Substitutions in a nanobody against a DUF2267 domain protein

The surface that the binder covered was almost entirely helical. A nonpolar strip of valine, leucine, proline and phenylalanine side chains ran through it, bordered by polar groups and several glutamates. It belonged to a DUF2267 domain-containing protein from Candidatus Nomurabacteria, and the sequence used may be just one domain of that protein.

Target sequence: MRKNMKTIKENLVEMFELDKMPPEKAAETAERLGKLVFQAVLVRALPELSEKDFAEYEKIVGGQEGGEVIFKFLGEKVPDLEKIIAEEAESLRKELAGELTSV

Starting nanobody, a VHH of 115 residues: QVQLQESGGGLVQAGGSLRLSCAVSGILVSDAIMYWYRQAPGKQRELVAIIAADDRTNYADSAKGRFTISRDNTKNTVYLQMDNLKPEDTAVYYCNAFEGNVSYWGQGTQVTVSS

Computed backbone of the complex, before any changes:
């Protein structure tokens, strides 16, 4: 069975239609937006961790592991992580598209 | 290089307030996810509050409605305003920064809430 959870990158490709951009622009956009979504996801996900799981999270970040390791850990521990990622990617898409202002 | 220095702890009566500060050098708080967490004797460290680079915040259930995390980018400092303190808030409070996939830690400041 494959992973059930979409990654941050997969959500960005879908929400921002990055597969319809020139490759170099898509890569630049994915990197910039990925950082923003990752931080927003951490803000929502970390408070859901138990004290034990938060201690494990601290070990992971203290070991200077990459964002992929952090994301994988959160996916195992936070049941709604995929929803959180999708919501934060969509929120960012709306902010950048100016949907809060008609002009 | 990167240093986080907590201050503002102390002894306070229940119902009182304290404001913790975390002065940061070596990185910009405006680029980091900043955390407050605490550890009581014999317990594991627990998250208290988070503020992201875009100023989004979140809190542990134990802190909601009583604690406020904030940031002053011109002073490169993060704060934790703690109101309506309770004896169970007694702990060492730590500031932590996550920036560039590296975690940086402060040494902690003691908060003691007497009944």
């Amino acid at each position: 069975m494959r992973k059930n959870m979409k990654t941050i990158k997969e959500n960005l490709v879908e929400m921002f239609e990055l597969d319809k951009m020139p490759p170099e622009k898509a890569a630049e956009t994915a990197e910039r937006l990925g950082k923003l979504v990752f931080q927003a996801v951490l803000v929502r996900a970390l408070p859901e961790l138990s004290e034990k799981d938060f201690a494990e999270y601290e070990k992971i970040v203290g070991g200077q592991e990459g964002g992929e390791v952090i994301f994988k850990f959160l996916g195992e521990k936070v049941p709604d992580l995929e929803k959180i990622i999708a919501e934060e990617a969509e929120s960012l898409r709306k902010e950048l598209a100016g949907e809060l202002t008609s002009v | 290089q990167v240093q986080l220095q907590e201050s503002g702890g102390g002894l306070v009566q229940a119902g009182g307030s304290l404001r913790l500060s975390c002065a940061v050098s070596g990185i910009l708080v405006s680029d980091a996810i900043m955390y407050w967490y605490r550890q009581a004797p014999g317990k594991q460290r627990e998250l208290v509050a988070i503020i992201a680079a875009d100023d989004r915040t979140n809190y542990a259930d134990s802190a909601k409605g009583r604690f406020t995390i904030s940031r002053d980018n011109t002073k490169n400092t993060v704060y934790l305003q703690m109101d309506n303190l309770k004896p169970e808030d007694t702990a060492v409070y730590y500031c932590n920064a996550f920036e560039g996939n590296v975690s940086y830690w402060g040494q902690g400041t003691q908060v003691t809430v007497s009944s």

All structures and binding effects described here were computed, and none was measured in a laboratory. Residues are numbered sequentially along each chain, without an antibody numbering scheme.

In the starting model, the binder's CDR1 and CDR2 loops lay over the target's Gln39 to Pro47 stretch, and CDR3 touched the target's Val61. The framework also took part, with binder Leu47 against target Leu46, Pro47 and Phe54, and binder Arg45 in a salt bridge with target Glu58. A script chose the substitutions. Each mutant was built on and compared with the best design so far, called the reference.

With Val102 changed to Glu in CDR3, the binder was predicted to underperform the reference. The valine had only grazed the target's Gln64, and the mutant could not be placed on the target with confidence. A new negative charge may have been unwelcome near a surface rich in glutamates, but no reliable contacts were available to show this. Val102 stayed.

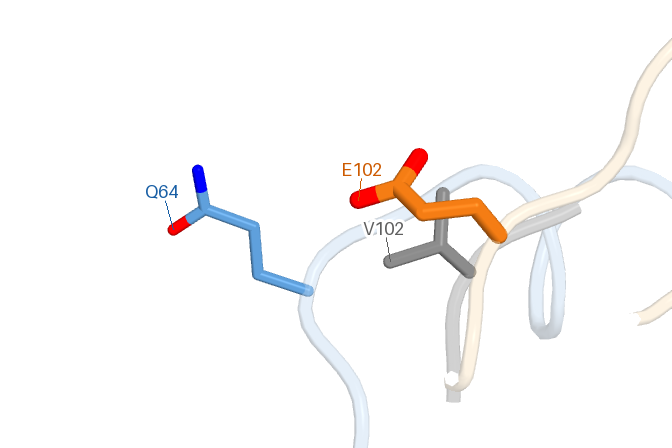
Val102 to Glu near target Gln64, with the old side chain in gray, the new one in orange and target residues in blue. Here and below, any dashes link polar atoms that lie close in one sampled model; the text counts only contacts that most of the models share.

Ser103 to Ala, in CDR3, left the nanobody a much stronger binder in the prediction. Both side chains rested on the target's Val61. With alanine in place, the binder's Trp105 also settled against target Val61 and Gly62, while its Arg56 lost contact with target Ala40. A hydroxyl is costly to bury without a hydrogen-bond partner, so removing it probably let this end of the binder sit more comfortably on a nonpolar patch. This mutant became the reference.

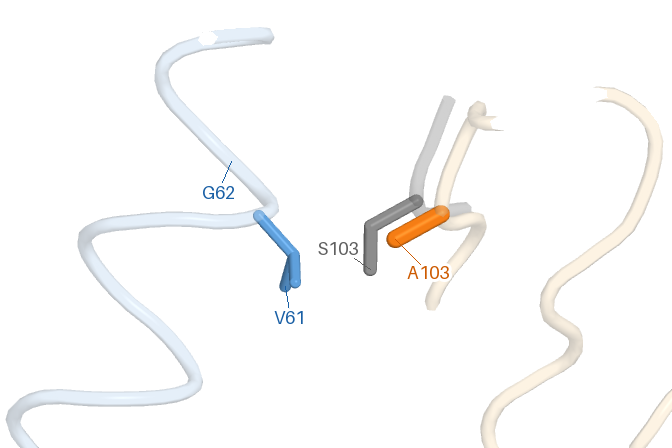
Ser103 to Ala, with target Val61 and Gly62.

Val102 to Asn gave a binder predicted to be on par with the reference. Like valine, asparagine only brushed the target's Gln64. Since a neutral polar residue was tolerated, the earlier trouble with glutamate more likely came from its charge or length than from losing valine. The substitution was not kept.

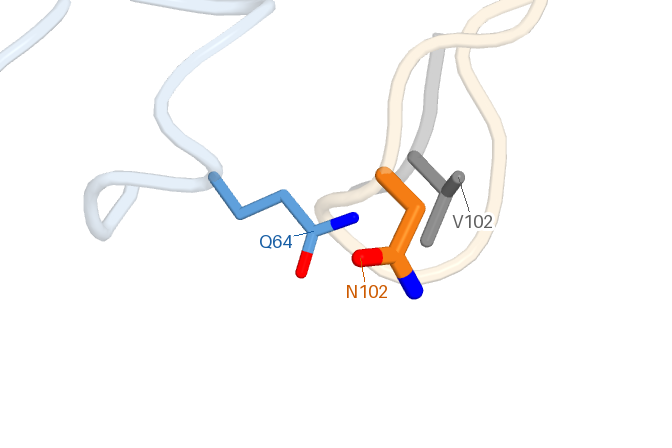
Val102 to Asn, next to target Gln64.

When Asn58 in CDR2 was changed to Arg, the binder fell far below the reference in predicted binding. The asparagine had hydrogen-bonded to the backbone of the target's Val43 and lain against Val43 and Pro47. The mutant had no dependable modelled position. A backbone hydrogen bond demands the right reach and angle, and the long, charged arginine probably could not fit where the short amide had. Asn58 was retained.

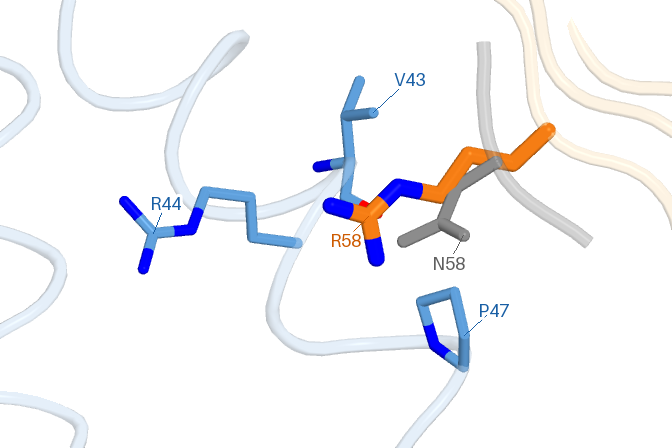
Asn58 to Arg, with target Val43, Arg44 and Pro47.

Arg56 to Tyr in CDR2, together with Asn96 to Phe in CDR3, made for a much weaker predicted binder. Arg56 had touched the target's Val43 and formed a salt bridge with its Glu88, whereas Asn96 had scarcely reached target Glu58. How the mutant would sit remained uncertain. Either rigid ring might have been hard to accommodate, but their effects could not be separated, and both were dropped.

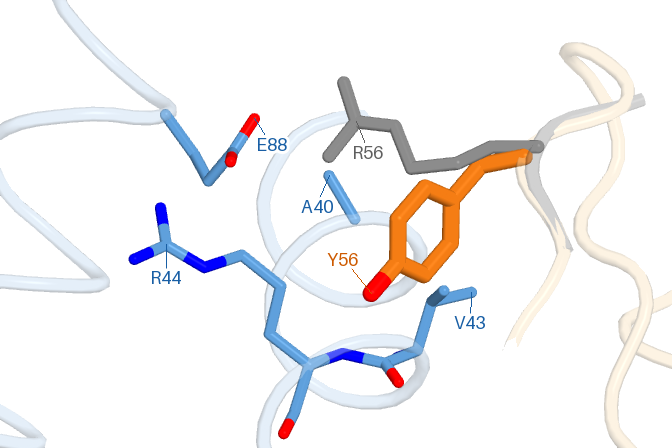
Arg56 to Tyr, with the mutant laid onto the earlier design's pose, among target Ala40, Val43, Arg44 and Glu88.

Ile33 to Leu, in CDR1, was computed to give a better binder than the reference. Both residues lay against the target's Gln39 and Leu42, so the contacts alone did not explain the gain. Leucine has the same size as isoleucine but branches one carbon farther from the backbone, and that shape may have fitted the helix surface better. Leu33 joined Ala103 in the new reference.

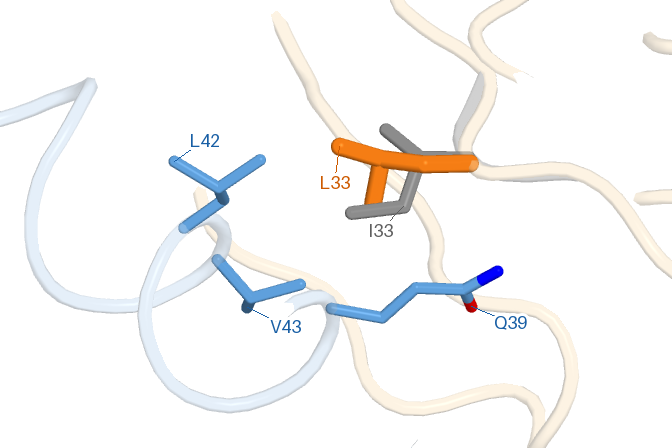
Ile33 to Leu, against target Gln39, Leu42 and Val43.

Carrying both Ala53 to Ser in CDR2 and Ala103 to His in CDR3, the binder was predicted to underperform the reference by a wide margin. Ser53 kept the backbone hydrogen bond to the target's Gln39 and added another through its side chain. His103 stayed on target Val61 and reached target Tyr57, packing and hydrogen-bonding there, and binder Glu99 formed a salt bridge with target Lys35. However, the binder's Trp105 lost its hydrogen bond to target Glu58 and its contact with Gly62. The bulky histidine may have displaced the tryptophan, although the serine could have contributed. Added contacts did not guarantee a better design, and both alanines stayed.

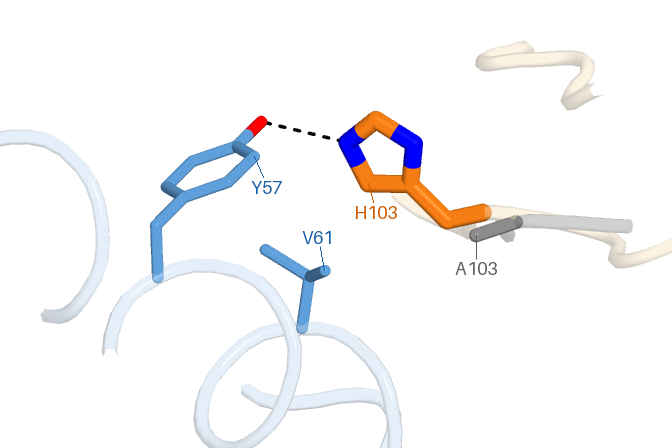
Ala103 to His, with target Tyr57 and Val61.

Asn101 to Asp, in CDR3, left an about equally good binder by prediction. The asparagine had just skimmed the target's Phe38, and the aspartate made no lasting contact. Elsewhere, binder Arg45 met target Ala55 and the bridge from binder Glu99 to target Lys35 appeared again, without evident benefit. The position seemed peripheral, and the reference was unchanged.

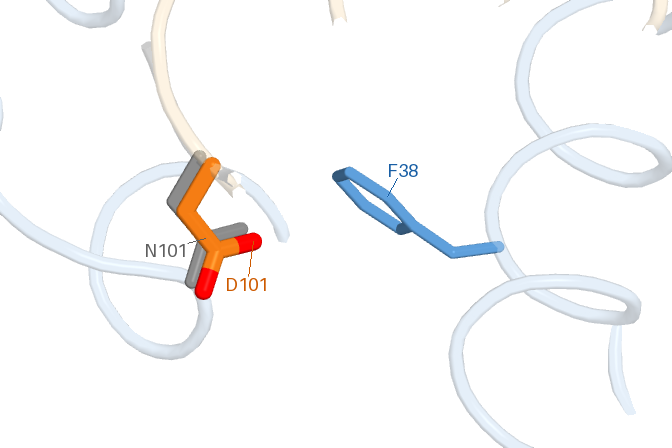
Asn101 to Asp, near target Phe38.

Asp54 to Arg with Thr57 to Phe, both in CDR2, produced a binder predicted to be better than the reference. Asp54 had made no persistent contact, but Arg54 lay along the target's Leu36, Leu92 and Glu95 and formed a salt bridge with Glu95. Arginine suits such a spot because its hydrocarbon stem can cover leucines while its tip pairs with an acid. Phe57, like the threonine, hardly touched target Val43.

Elsewhere, binder Asp31 gained a backbone hydrogen bond to target Lys35, Glu99 bridged to that lysine, and Ala52 met target Gln39. Binder Tyr37 and Glu46 lost their packing on target Glu58 and Glu51, respectively. The contacts pointed to the arginine as the likelier cause, but it was not tested alone. Both substitutions were carried forward.

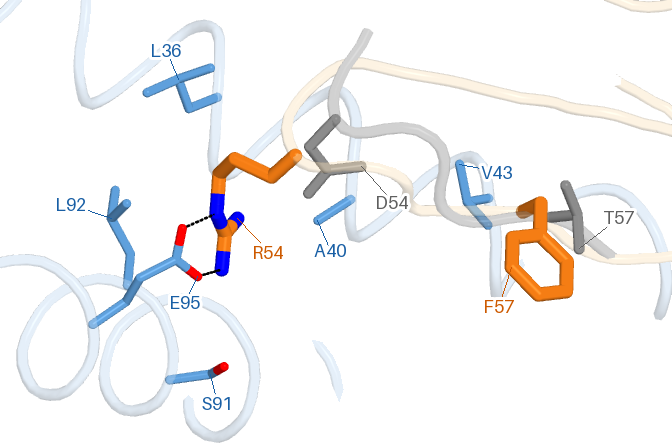
Asp54 to Arg and Thr57 to Phe, with target residues including Leu36, Val43, Leu92 and Glu95.

With Leu33 changed to Trp, the binder's predicted performance dropped far below the reference. The tryptophan kept leucine's contacts with the target's Gln39 and Leu42 and spread onto Val43 and Leu46. Meanwhile, the hydrogen bonds from binder Asp31 to target Lys35 and from binder Trp105 to target Glu58 disappeared. The large ring probably wedged the surfaces out of alignment at a site that suited a medium-sized side chain. Leu33 remained.

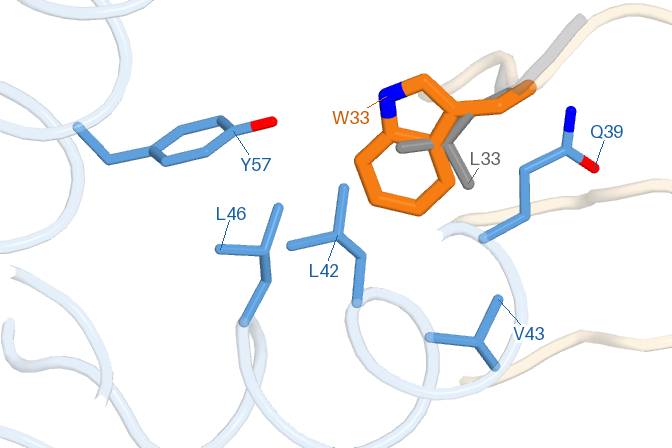
Leu33 to Trp, with target Gln39, Leu42, Val43, Leu46 and Tyr57.

Tyr35 to His, in CDR1, left predicted binding about the same. In the reference, the tyrosine lay against the target's Phe54 and hydrogen-bonded to its Glu58, while the shorter histidine only grazed target Leu46. Binder Arg45, Ile50 and Ala103 also lost contact with target Phe54, Leu46 and Val61, respectively. The contacts did not explain why these losses cost so little. Tyr35 was kept.

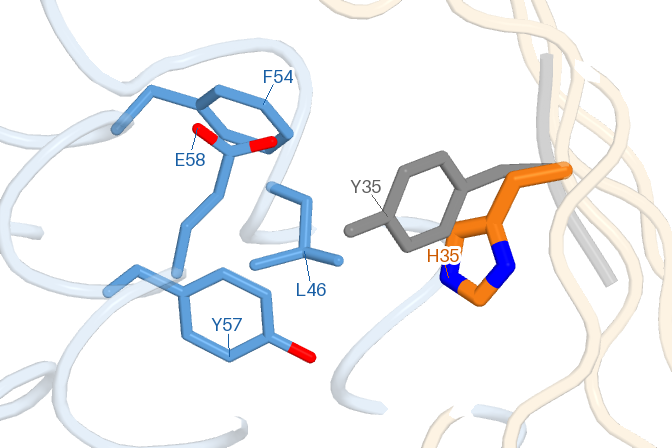
Tyr35 to His, with target Leu46, Phe54, Tyr57 and Glu58.

Ala32 to Gly, in CDR1, gave a binder expected to match the reference. Either residue made only glancing contact with the target's Gln39, so the methyl group apparently contributed little. Binder Arg45 and Glu46 picked up contacts with target Ala55 and Glu51, respectively, but the reference stood.

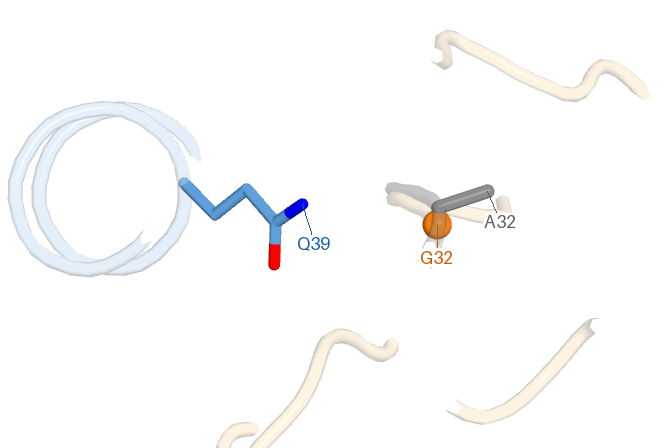
Ala32 to Gly, beside target Gln39.

After Arg56 was changed to Ile, the binder was predicted to perform like the reference. Isoleucine kept the contact with the target's Val43 but gave up Ala40 and the salt bridge to Glu88. That bridge therefore seemed dispensable here, as exposed ion pairs often are because water competes for both charges. Its loss alone was thus an unlikely explanation for the earlier mutant with Tyr56 and Phe96. Arg56 stayed.

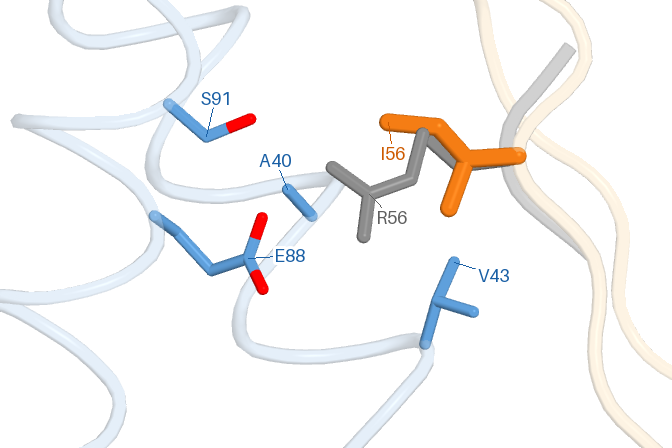
Arg56 to Ile, with target Ala40, Val43, Glu88 and Ser91.

Ile50 to Leu with Phe57 to His, both in CDR2, left an equally good binder in the model. Leu50 preserved the packing on the target's Val43 and Leu46 and extended it to Pro47, and binder Phe98 met target Leu42. His57 remained at the fringe of target Val43. This suggested that position 50 accepted a similar aliphatic residue and that phenylalanine was not essential at 57. Neither substitution was adopted.

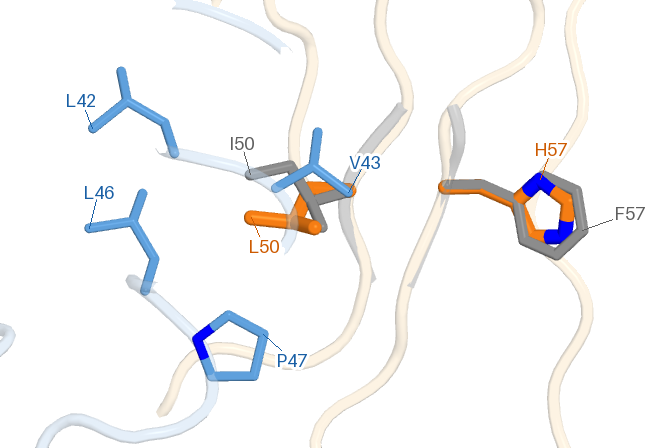
Ile50 to Leu and Phe57 to His, with target Leu42, Val43, Leu46 and Pro47.

Asp31 to Asn, in CDR1, yielded a binder computed to be level with the reference. The backbone hydrogen bond to the target's Gln39 persisted, while the one to Lys35 was lost. Neither that bond nor the negative charge appeared to matter much, and Asp31 was left in place.

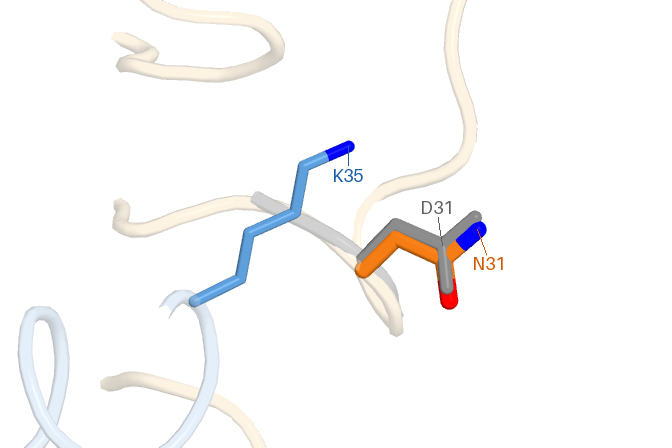
Asp31 to Asn, near target Lys35.

With Ile50 changed to Gln, the binder was predicted to do far worse than the reference. Glutamine still touched the target's Val43 but no longer Leu46. Binder Leu47 also lost that leucine, and binder Tyr35 lost target Phe54 and Glu58, although Phe98 gained target Leu42. Given that leucine had been tolerated, the likely problem was a polar amide in the nonpolar center of the interface, which loosened its neighbors as well. Ile50 was retained.

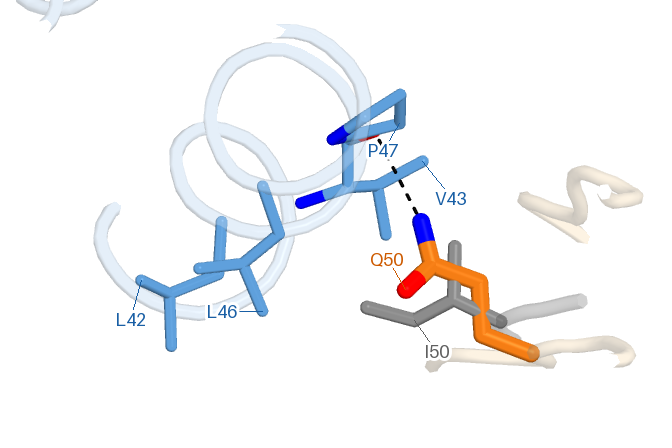
Ile50 to Gln, with target Leu42, Val43, Leu46 and Pro47.

The best design combined Ser103 to Ala, Ile33 to Leu, Asp54 to Arg and Thr57 to Phe. It was predicted to bind far better than the starting nanobody, and its interface was modelled with confidence.

Final sequence: QVQLQESGGGLVQAGGSLRLSCAVSGILVSDALMYWYRQAPGKQRELVAIIAARDRFNYADSAKGRFTISRDNTKNTVYLQMDNLKPEDTAVYYCNAFEGNVAYWGQGTQVTVSS

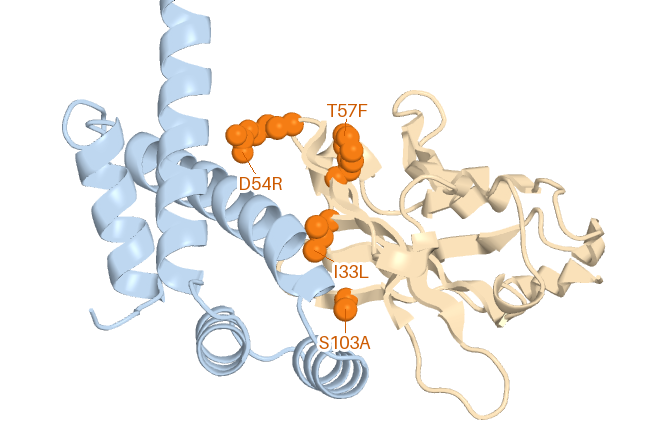
The whole final complex, with the target in pale blue, the binder in pale orange and the side chains that differ from the start as orange spheres.

Against this target, the predictions favored closely fitting nonpolar side chains along the central strip: leucine at binder position 33 on target Gln39 and Leu42, isoleucine or leucine at 50 on target Val43 and Leu46, and a small alanine at 103 on target Val61, beside the binder's Trp105. They also favored keeping the short Asn58 at the backbone of target Val43, and probably an arginine at 54 to reach target Leu36, Leu92 and Glu95. The binder's framework Leu47 and Arg45 anchored the models on target Leu46, Pro47, Phe54 and Glu58, but were never varied.

Binder positions 31, 32, 35, 56, 57 and 101 each accepted a replacement with little predicted effect. The predictions argued against a large ring at 33, a polar side chain at 50, a long charged one at 58 and glutamate at 102, as well as the pairings of Tyr56 with Phe96 and Ser53 with His103. Throughout, fit in the nonpolar center appeared to count for more than the number of contacts.